The target is IsdG, a heme-degrading monooxygenase from Bacillales.

Target sequence: MITVTNRMHVKKGMGEKMAPMFTKPGPLQTFEGFHRVEVLVSTQFEDYDEMNVVMYWDNEQSFGAWRESDAFKQAHKRPDGGEPNPDSPMIKSQNIIAKVVAEISK

Starting minibinder sequence: QSPALDFFRQFLEEEELLEDLRIMRDFLNALIRMQEEDPELRASGMPPSAEQNRADVLEAIRALEEEQQ

This is the structural model for those sequences.
């Protein structure tokens, strides 16, 4: 099992409000090897919230099959961009892929 | 009616709805630009559905402004 995490720094107060956008029911749930998406928000930092969108997949191959799918390509077609805003609530975005190598559960 | 606006009304307060939608738009614009400028982020597809979410936010703003005429 692997995790694919997008780790973000966002303006204070926005992480919890935006979280439902990333857990909307949809075609992602039908893909072989998909397990779940969860959104983690930490408010412990003074200058930003940390927001992590975490996906769980069987392996990199199942994740890769989703990224090559027509469903992925449709969801990632760029519309007209609109005007830039220098006061954007997005500060930082980083992608992290990790292997689950040990666990304990109740 | 707008299904996009109905979705956002499920978890946003009406008094701040338009302001929050505009902040979400700006967040998604910045995220999409970061994905375009960083091949590793773009290749990851994370967070999922950024462009579709932006389209939904824009439609929700359009519908809400029409209601407030």
């Amino acid at each position: 099992m692997i995790t694919v995490t997008n780790r973000m720094h966002v303006k204070k107060g926005m992480g919890e409000k935006m979280a439902p956008m990333f857990t909307k029911p949809g075609p992602l749930q039908t893909f072989e090897g998909f397990h779940r998406v969860e959104v983690l928000v930490s408010t412990q930092f003074e200058d930003y919230d940390e927001m992590n969108v975490v996906m769980y997949w069987d392996n990199e191959q199942s994740f890769g099959a989703w990224r090559e799918s027509d469903a992925f390509k449709q969801a990632h077609k760029r519309p007209d961009g609109g005007e830039p805003n220098p006061d954007s609530p997005m500060i930082k975005s980083q992608n992290i892929i990790a292997k689950v190598v040990a666990e304990i559960s109740k | 009616q707008s299904p996009a606006l109905d979705f956002f009304r499920q978890f946003l307060e009406e008094e701040e709805l338009l302001e929050d939608l505009r902040i979400m738009r700006d967040f998604l614009n910045a995220l999409i630009r970061m994905q375009e400028e960083d091949p590793e982020l773009r290749a990851s597809g994370m967070p999922p559905s950024a462009e579709q979410n932006r389209a939904d936010v824009l439609e929700a703003i359009r519908a809400l402004e029409e209601e407030q005429q």

All structures and changes in binding described here are computed predictions, not measurements.

How does F7K+R33L, in the binder's first and second helices, compare with the starting design?

Result: The variant is predicted to weaken binding. F7 rests against target P20, M21 and K24, whereas lysine finds no lasting partner, and nearby binder F8 and F11 lose their contacts too. L33 keeps the contact with target P84 and removes a positive charge near target R78. Losing the aromatic contact is the likelier cost, though the edits are not separated.

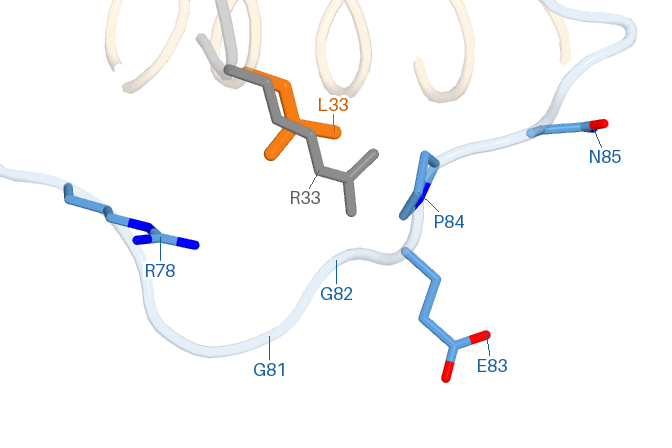
R33L near target R78 and P84, with the old side chain in gray, the new one in orange and target residues in blue. Throughout, dashed lines are the polar contacts of just the one model drawn; the text goes by what most predictions agree on, which may be fewer bonds.

What does R33Q do on its own?

Result: Predicted affinity is about unchanged. Glutamine removes the like-charge pairing with target R78 but also gives up the contact with target P84. The effects may cancel, or both may be minor.

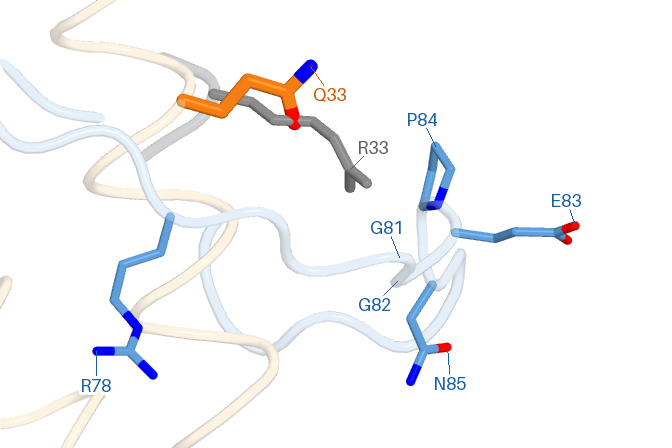
R33Q beside target R78, P84 and N85.

What follows from L31M+G45D, in helix 2 and the loop after helix 3?

Result: The pair is predicted to be tolerated. M31 keeps leucine's contact with target M90 and reaches target F22, while D45 hydrogen-bonds to target H76, which glycine only grazes. Binder M46 and P47 lose touch with target N6, perhaps offsetting these gains. The starting design remains the best design so far.

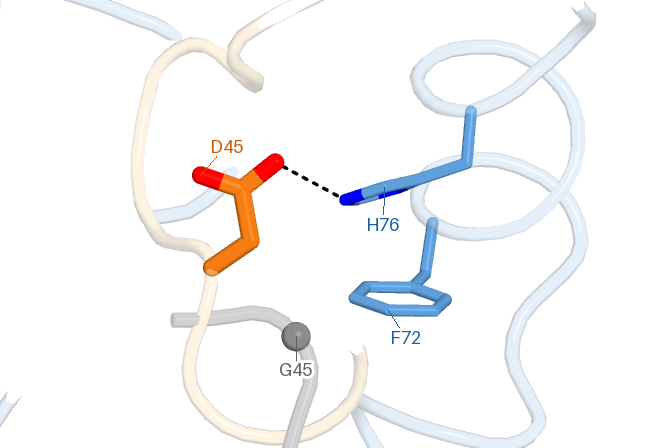
G45D with target F72 and H76.

How does the binder respond to R54G in helix 4?

Result: Little change in binding is predicted. R54 only skims the target loop from P79 to G82, and glycine stays marginally near target P79, so the long side chain apparently contributes little.

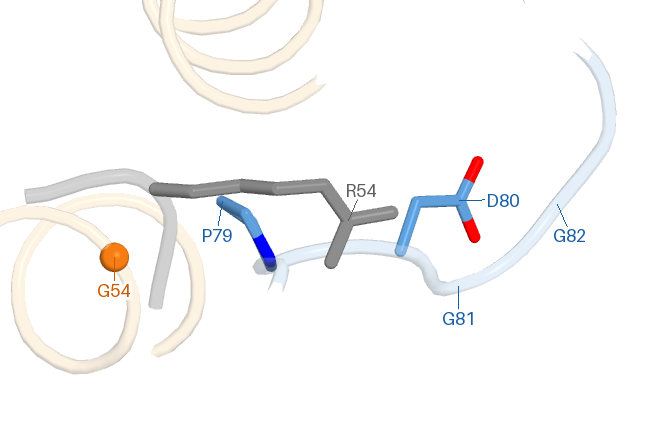
R54G beside target P79, D80, G81 and G82.

What happens with the charge reversal E16R in helix 2?

Result: The edit is predicted to be tolerated. A salt bridge with target K17 gives way to neighboring positive charges, seemingly at little cost. Binder D20 also pairs with K17 in the starting design, which may make E16 dispensable.

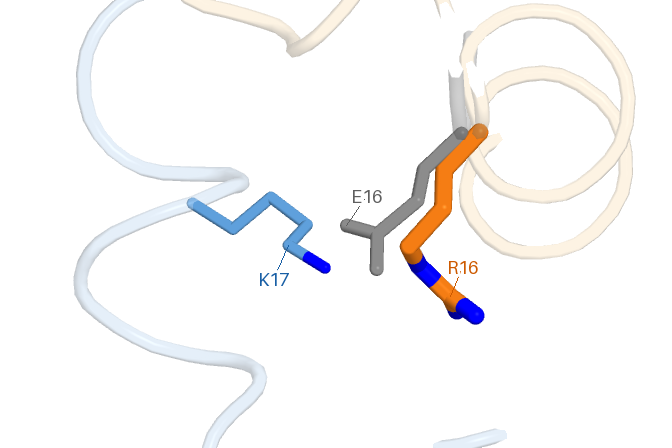
E16R next to target K17.

How does D20S+M34T+G45F, spanning helix 2 and the loop after helix 3, fare?

Result: Predicted affinity rises, and this variant becomes the best design so far. S20 gives up the salt bridge with target K17. T34 keeps methionine's contact with target M90, trades target K92 for I91, and hydrogen-bonds to the I91 backbone. F45, like glycine, makes only glancing contact in this model. The threonine's bond is a plausible source of the gain, but the binder also shifts on the target, and no edit can take sole credit.

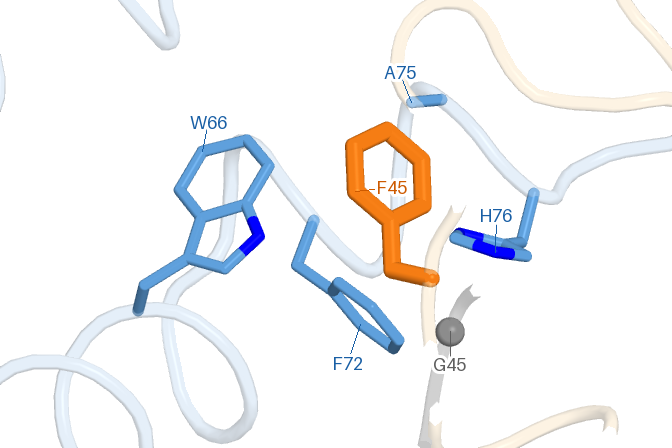
G45F among target W66, F72, A75 and H76.

What does S20D, a return to the original residue, do in this design?

Result: It is predicted to strengthen binding and is carried forward. Serine hardly reaches target M14 and K17, while aspartate lies against both and restores the salt bridge with K17. This single edit suggests that the previous variant improved despite its serine. The best design so far now differs from the start by M34T+G45F.

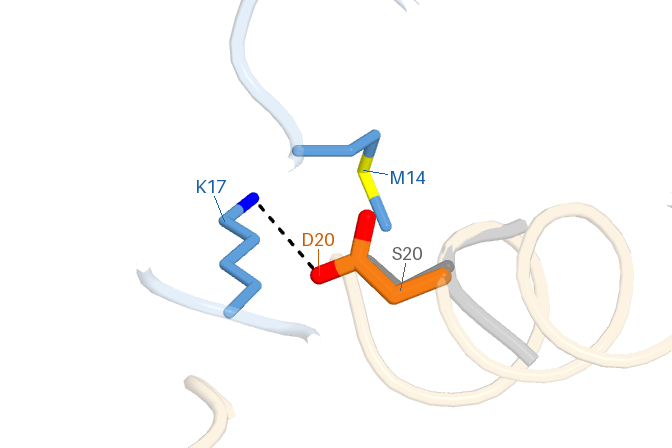
S20D with target M14 and K17.

What is the effect of R42E+R54E, in helices 3 and 4?

Result: Predicted affinity holds about level. Both arginines sit at the fringe of the interface, whereas E42 forms a salt bridge with target R67 and E54 forms one with target R78. Binder E36 loses its own bridge to R78, however, so the variant may partly be exchanging one charge pair for another.

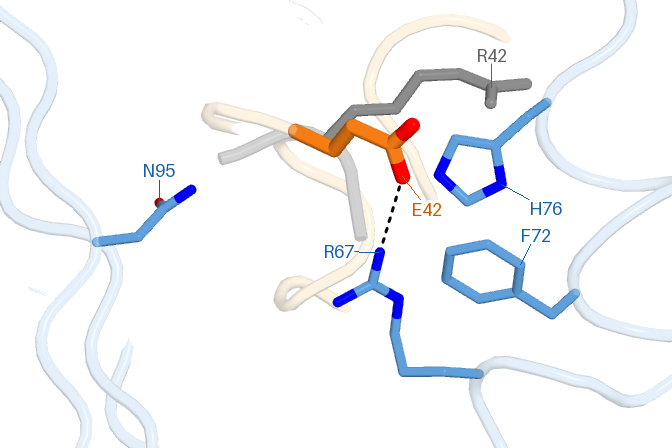
R42E with target R67, F72, H76 and N95.

Where does F8E+L28M, in helices 1 and 2, leave the design?

Result: The variant is expected to be a much weaker binder, and the model cannot place it reliably. F8 and L28 both lie against target M21 before the edits. A charged glutamate would suit that nonpolar contact poorly, but the new contacts are unknown, and the methionine may share the blame.

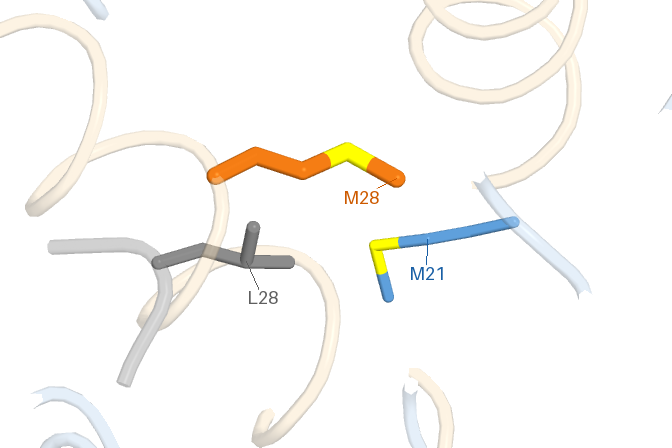
L28M next to target M21.

What comes of A30D in helix 2?

Result: Predicted affinity falls. Alanine sits lightly beside the target loop from S88 to I91, while aspartate presses against S88 and M90 and hydrogen-bonds to S88. Binder R33 loses its bond to the S88 backbone. The larger, charged side chain may disturb an existing fit and be costly to shield from water beside a methionine.

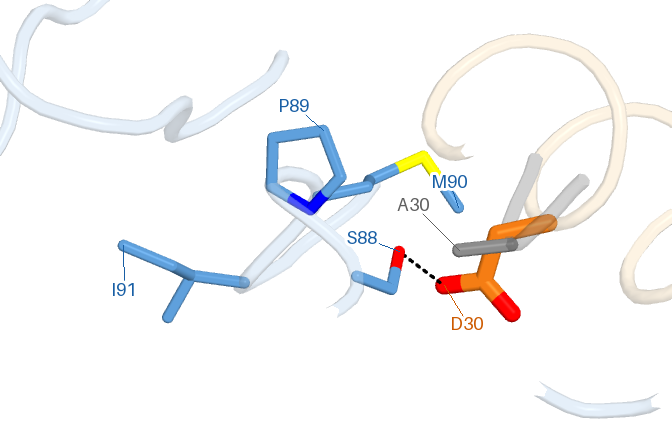
A30D along target S88, P89, M90 and I91.

How does F27M+L41V+V57K, in helices 2, 3 and 4, compare?

Result: These edits are predicted to be severely damaging, and no dependable binding arrangement emerges. Beforehand, F27 nestles among target V10, M18, M51 and I91, whereas L41 and V57 are peripheral. Losing the ring from that hydrophobic site is the leading suspect, although the other edits could matter too.

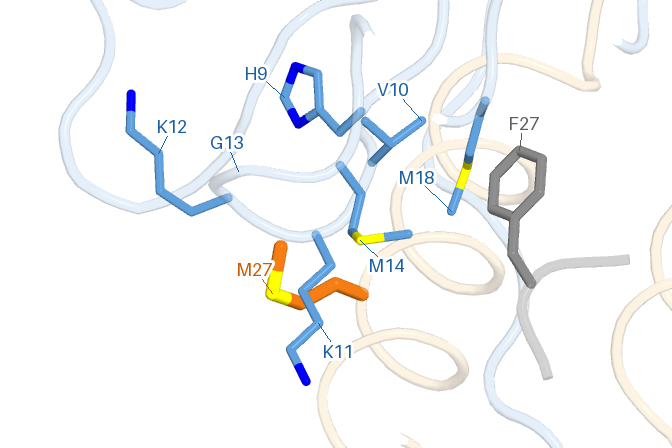
F27M near target V10, M14 and M18, with the variant laid onto the earlier design's pose.

What does F11L+E51Q+N53D, in helices 1 and 4, do?

Result: Predicted affinity falls sharply. L11 still meets target P20. Q51 leaves target R78 for A75 and the K77 backbone. D53 turns a hydrogen bond with target K24 into a salt bridge but loses the bond to the target M21 backbone, since a carboxylate cannot donate a hydrogen bond as asparagine's amide does. That loss may contribute, but the contacts do not clearly explain so large a drop.

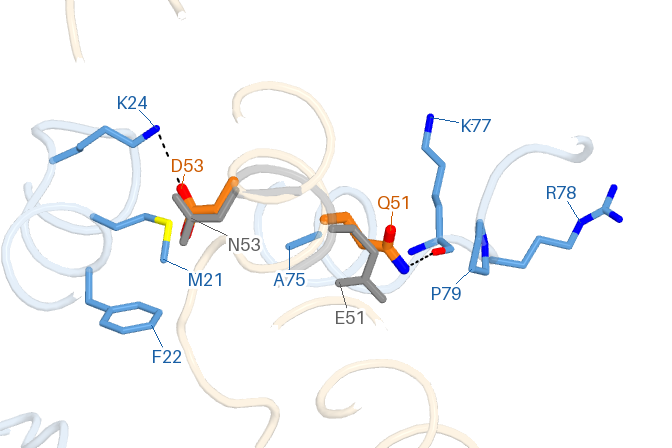
E51Q+N53D with target M21, K24, A75, K77 and R78.

What about P48Y, in the loop before helix 4?

Result: No clear change in binding is predicted, so the edit is not kept. Tyrosine retains proline's contact with target K24 and adds hydrogen bonds to the backbone of target K24 and P25. Losses elsewhere, including binder M24's contact with target M21, may balance them.

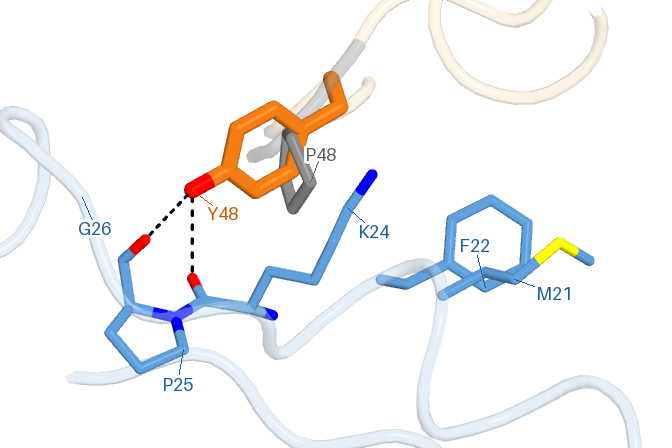
P48Y beside target K24, P25 and G26.

How does the design respond to E16K+L28K+R33W, all in helix 2?

Result: The variant is predicted to weaken binding greatly, with its position on the target left uncertain. Before the edits, E16 pairs with target K17, L28 touches target M21, and R33 bonds to the backbone of target P86 and S88. A positive charge at 16 and the loss of R33 were each tolerated earlier, which points toward lysine beside M21. Those variants used the starting design, though, and tryptophan's bulk could also interfere.

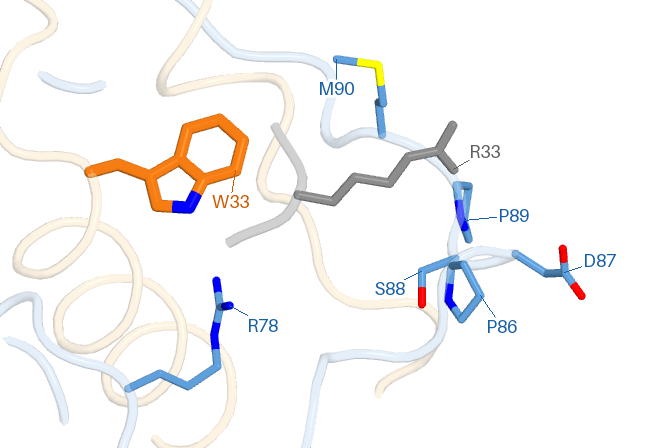
R33W near target P86, S88 and M90, with the variant laid onto the earlier design's pose.

What follows from E37Y+E40D, in helices 2 and 3?

Result: The pair is predicted to be tolerated. Tyrosine leans on target M90 as glutamate does, and either acid at 40 only brushes target N95. Neither edit finds a new partner, consistent with the level outcome.

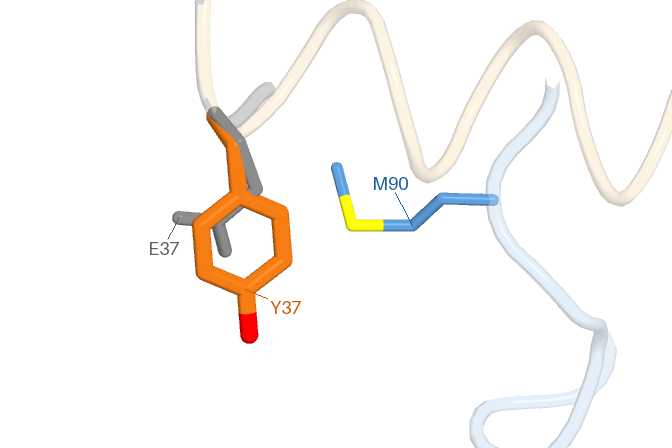
E37Y against target M90.

What is the effect of M24L+A30V+L31Q in helix 2?

Result: The combination is predicted to be very damaging. L24 keeps target M18 and M21 but loses methionine's reach to M14 and K17. V30 brings more bulk against target S88 and M90. Polar Q31 leaves target M8 and I91 for M90. Together they probably spoil the helix's hydrophobic fit, though their shares are unknown.

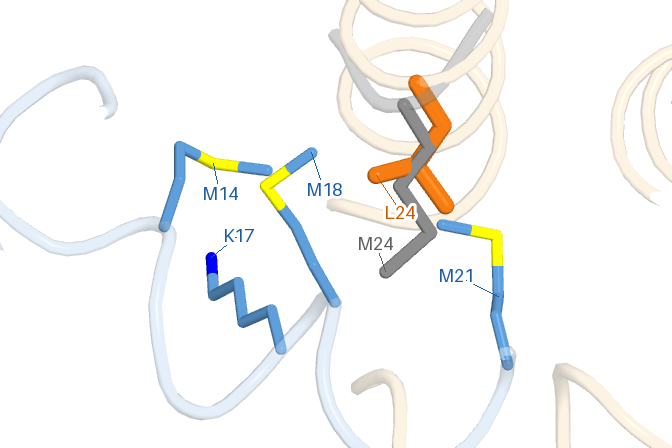
M24L with target M14, K17, M18 and M21.

What does A43I do in helix 3?

Result: Predicted affinity stays much the same. Alanine is loosely near target F63, R67 and F72, and isoleucine only skirts target N95, so the added bulk finds no pocket. Nearby, binder M46 takes over contacts with target N6 and M8 from binder F45.

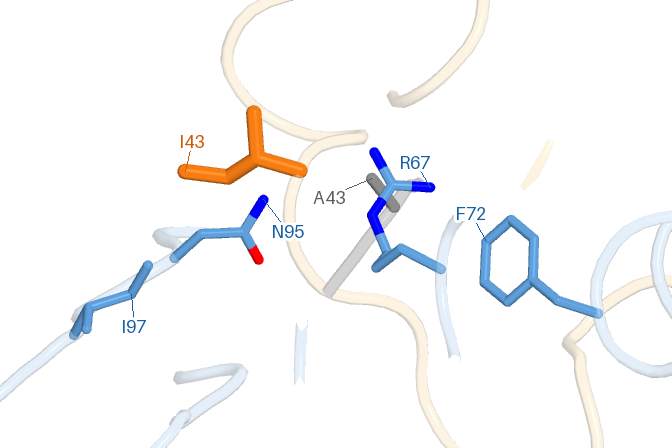
A43I near target R67, F72, N95 and I97.

How does F7Q+R42N, in helices 1 and 3, fare?

Result: This variant is expected to be a far weaker binder. Q7 hydrogen-bonds to target K24 but abandons the ring's contacts with target P20 and M21. N42 has no persistent partner, though arginine was already marginal, and the binder shifts. Both variants with a polar residue at 7 lose predicted affinity, suggesting a need for nonpolar surface there, although neither edit is tested alone.

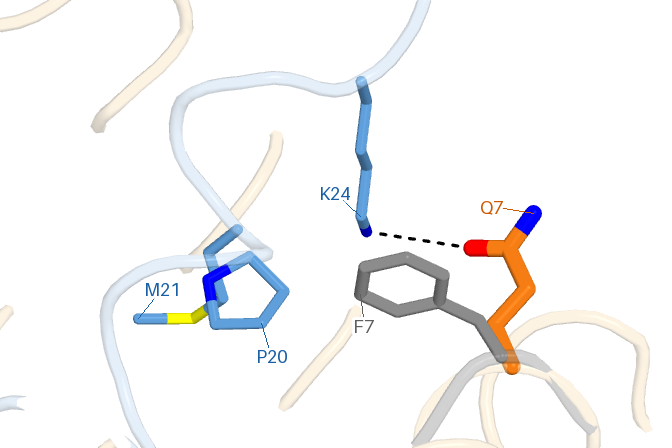
F7Q with target P20, M21 and K24.

What comes of F45G+P48Y, both in the loop between helices 3 and 4?

Result: The variant is predicted to strengthen binding and is carried forward. In the best design so far, F45 has settled against target N6, M8 and F22. Glycine instead hydrogen-bonds to N6 through its backbone, and binder M46 gains contact with N6. Y48 rests on target K24, as proline does. Since P48Y alone made little difference, the glycine probably helps by letting the loop settle, though the edits may cooperate.

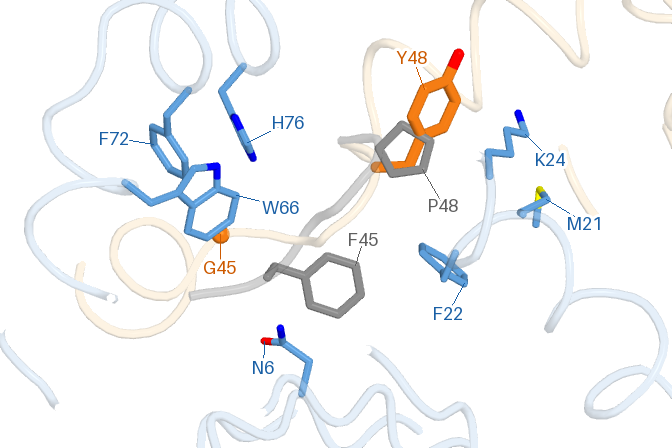
F45G+P48Y with target N6, F22, K24 and H76.

This variant is the best overall and is expected to be a much stronger binder than the starting design. With positions 20 and 45 restored, it differs from the start only by M34T+P48Y, and its interface is modelled with confidence.

Final sequence: QSPALDFFRQFLEEEELLEDLRIMRDFLNALIRTQEEDPELRASGMPYSAEQNRADVLEAIRALEEEQQ

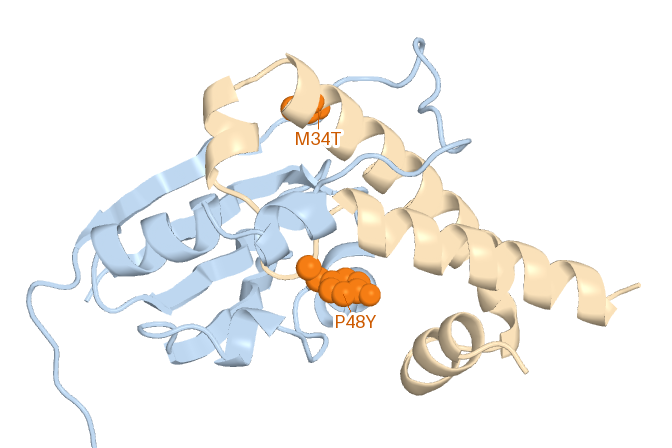
The final complex, with the target in pale blue, the binder in pale orange and the side chains that differ from the start as orange spheres.

The predictions favor a binder with a continuous nonpolar face. F7, F8, F11 and L28 cover target P20 and M21, while M24, F27 and L31 fit among target M8, V10, M14, M18 and I91. In the loop, M46 and P47 meet target F22 and V53, with glycine preferred at 45 when tyrosine is at 48. Much of the support for these side chains comes from combined edits or modelled contacts alone.

The favored polar residues have specific partners: aspartate at 20 for target K17, threonine at 34 for the target I91 backbone, and asparagine at 53 for the target M21 backbone and K24. Of these, only the aspartate is tested alone. Position 30 appears best kept small, while 43 and 54 tolerate change.

The predictions argue against polar or charged residues at 7, 8, 28 and 31, against losing the ring at 27, and against crowding target S88 and M90 from position 30. Extra hydrogen bonds or salt bridges at the rim bring no predicted gain where existing contacts are lost in exchange.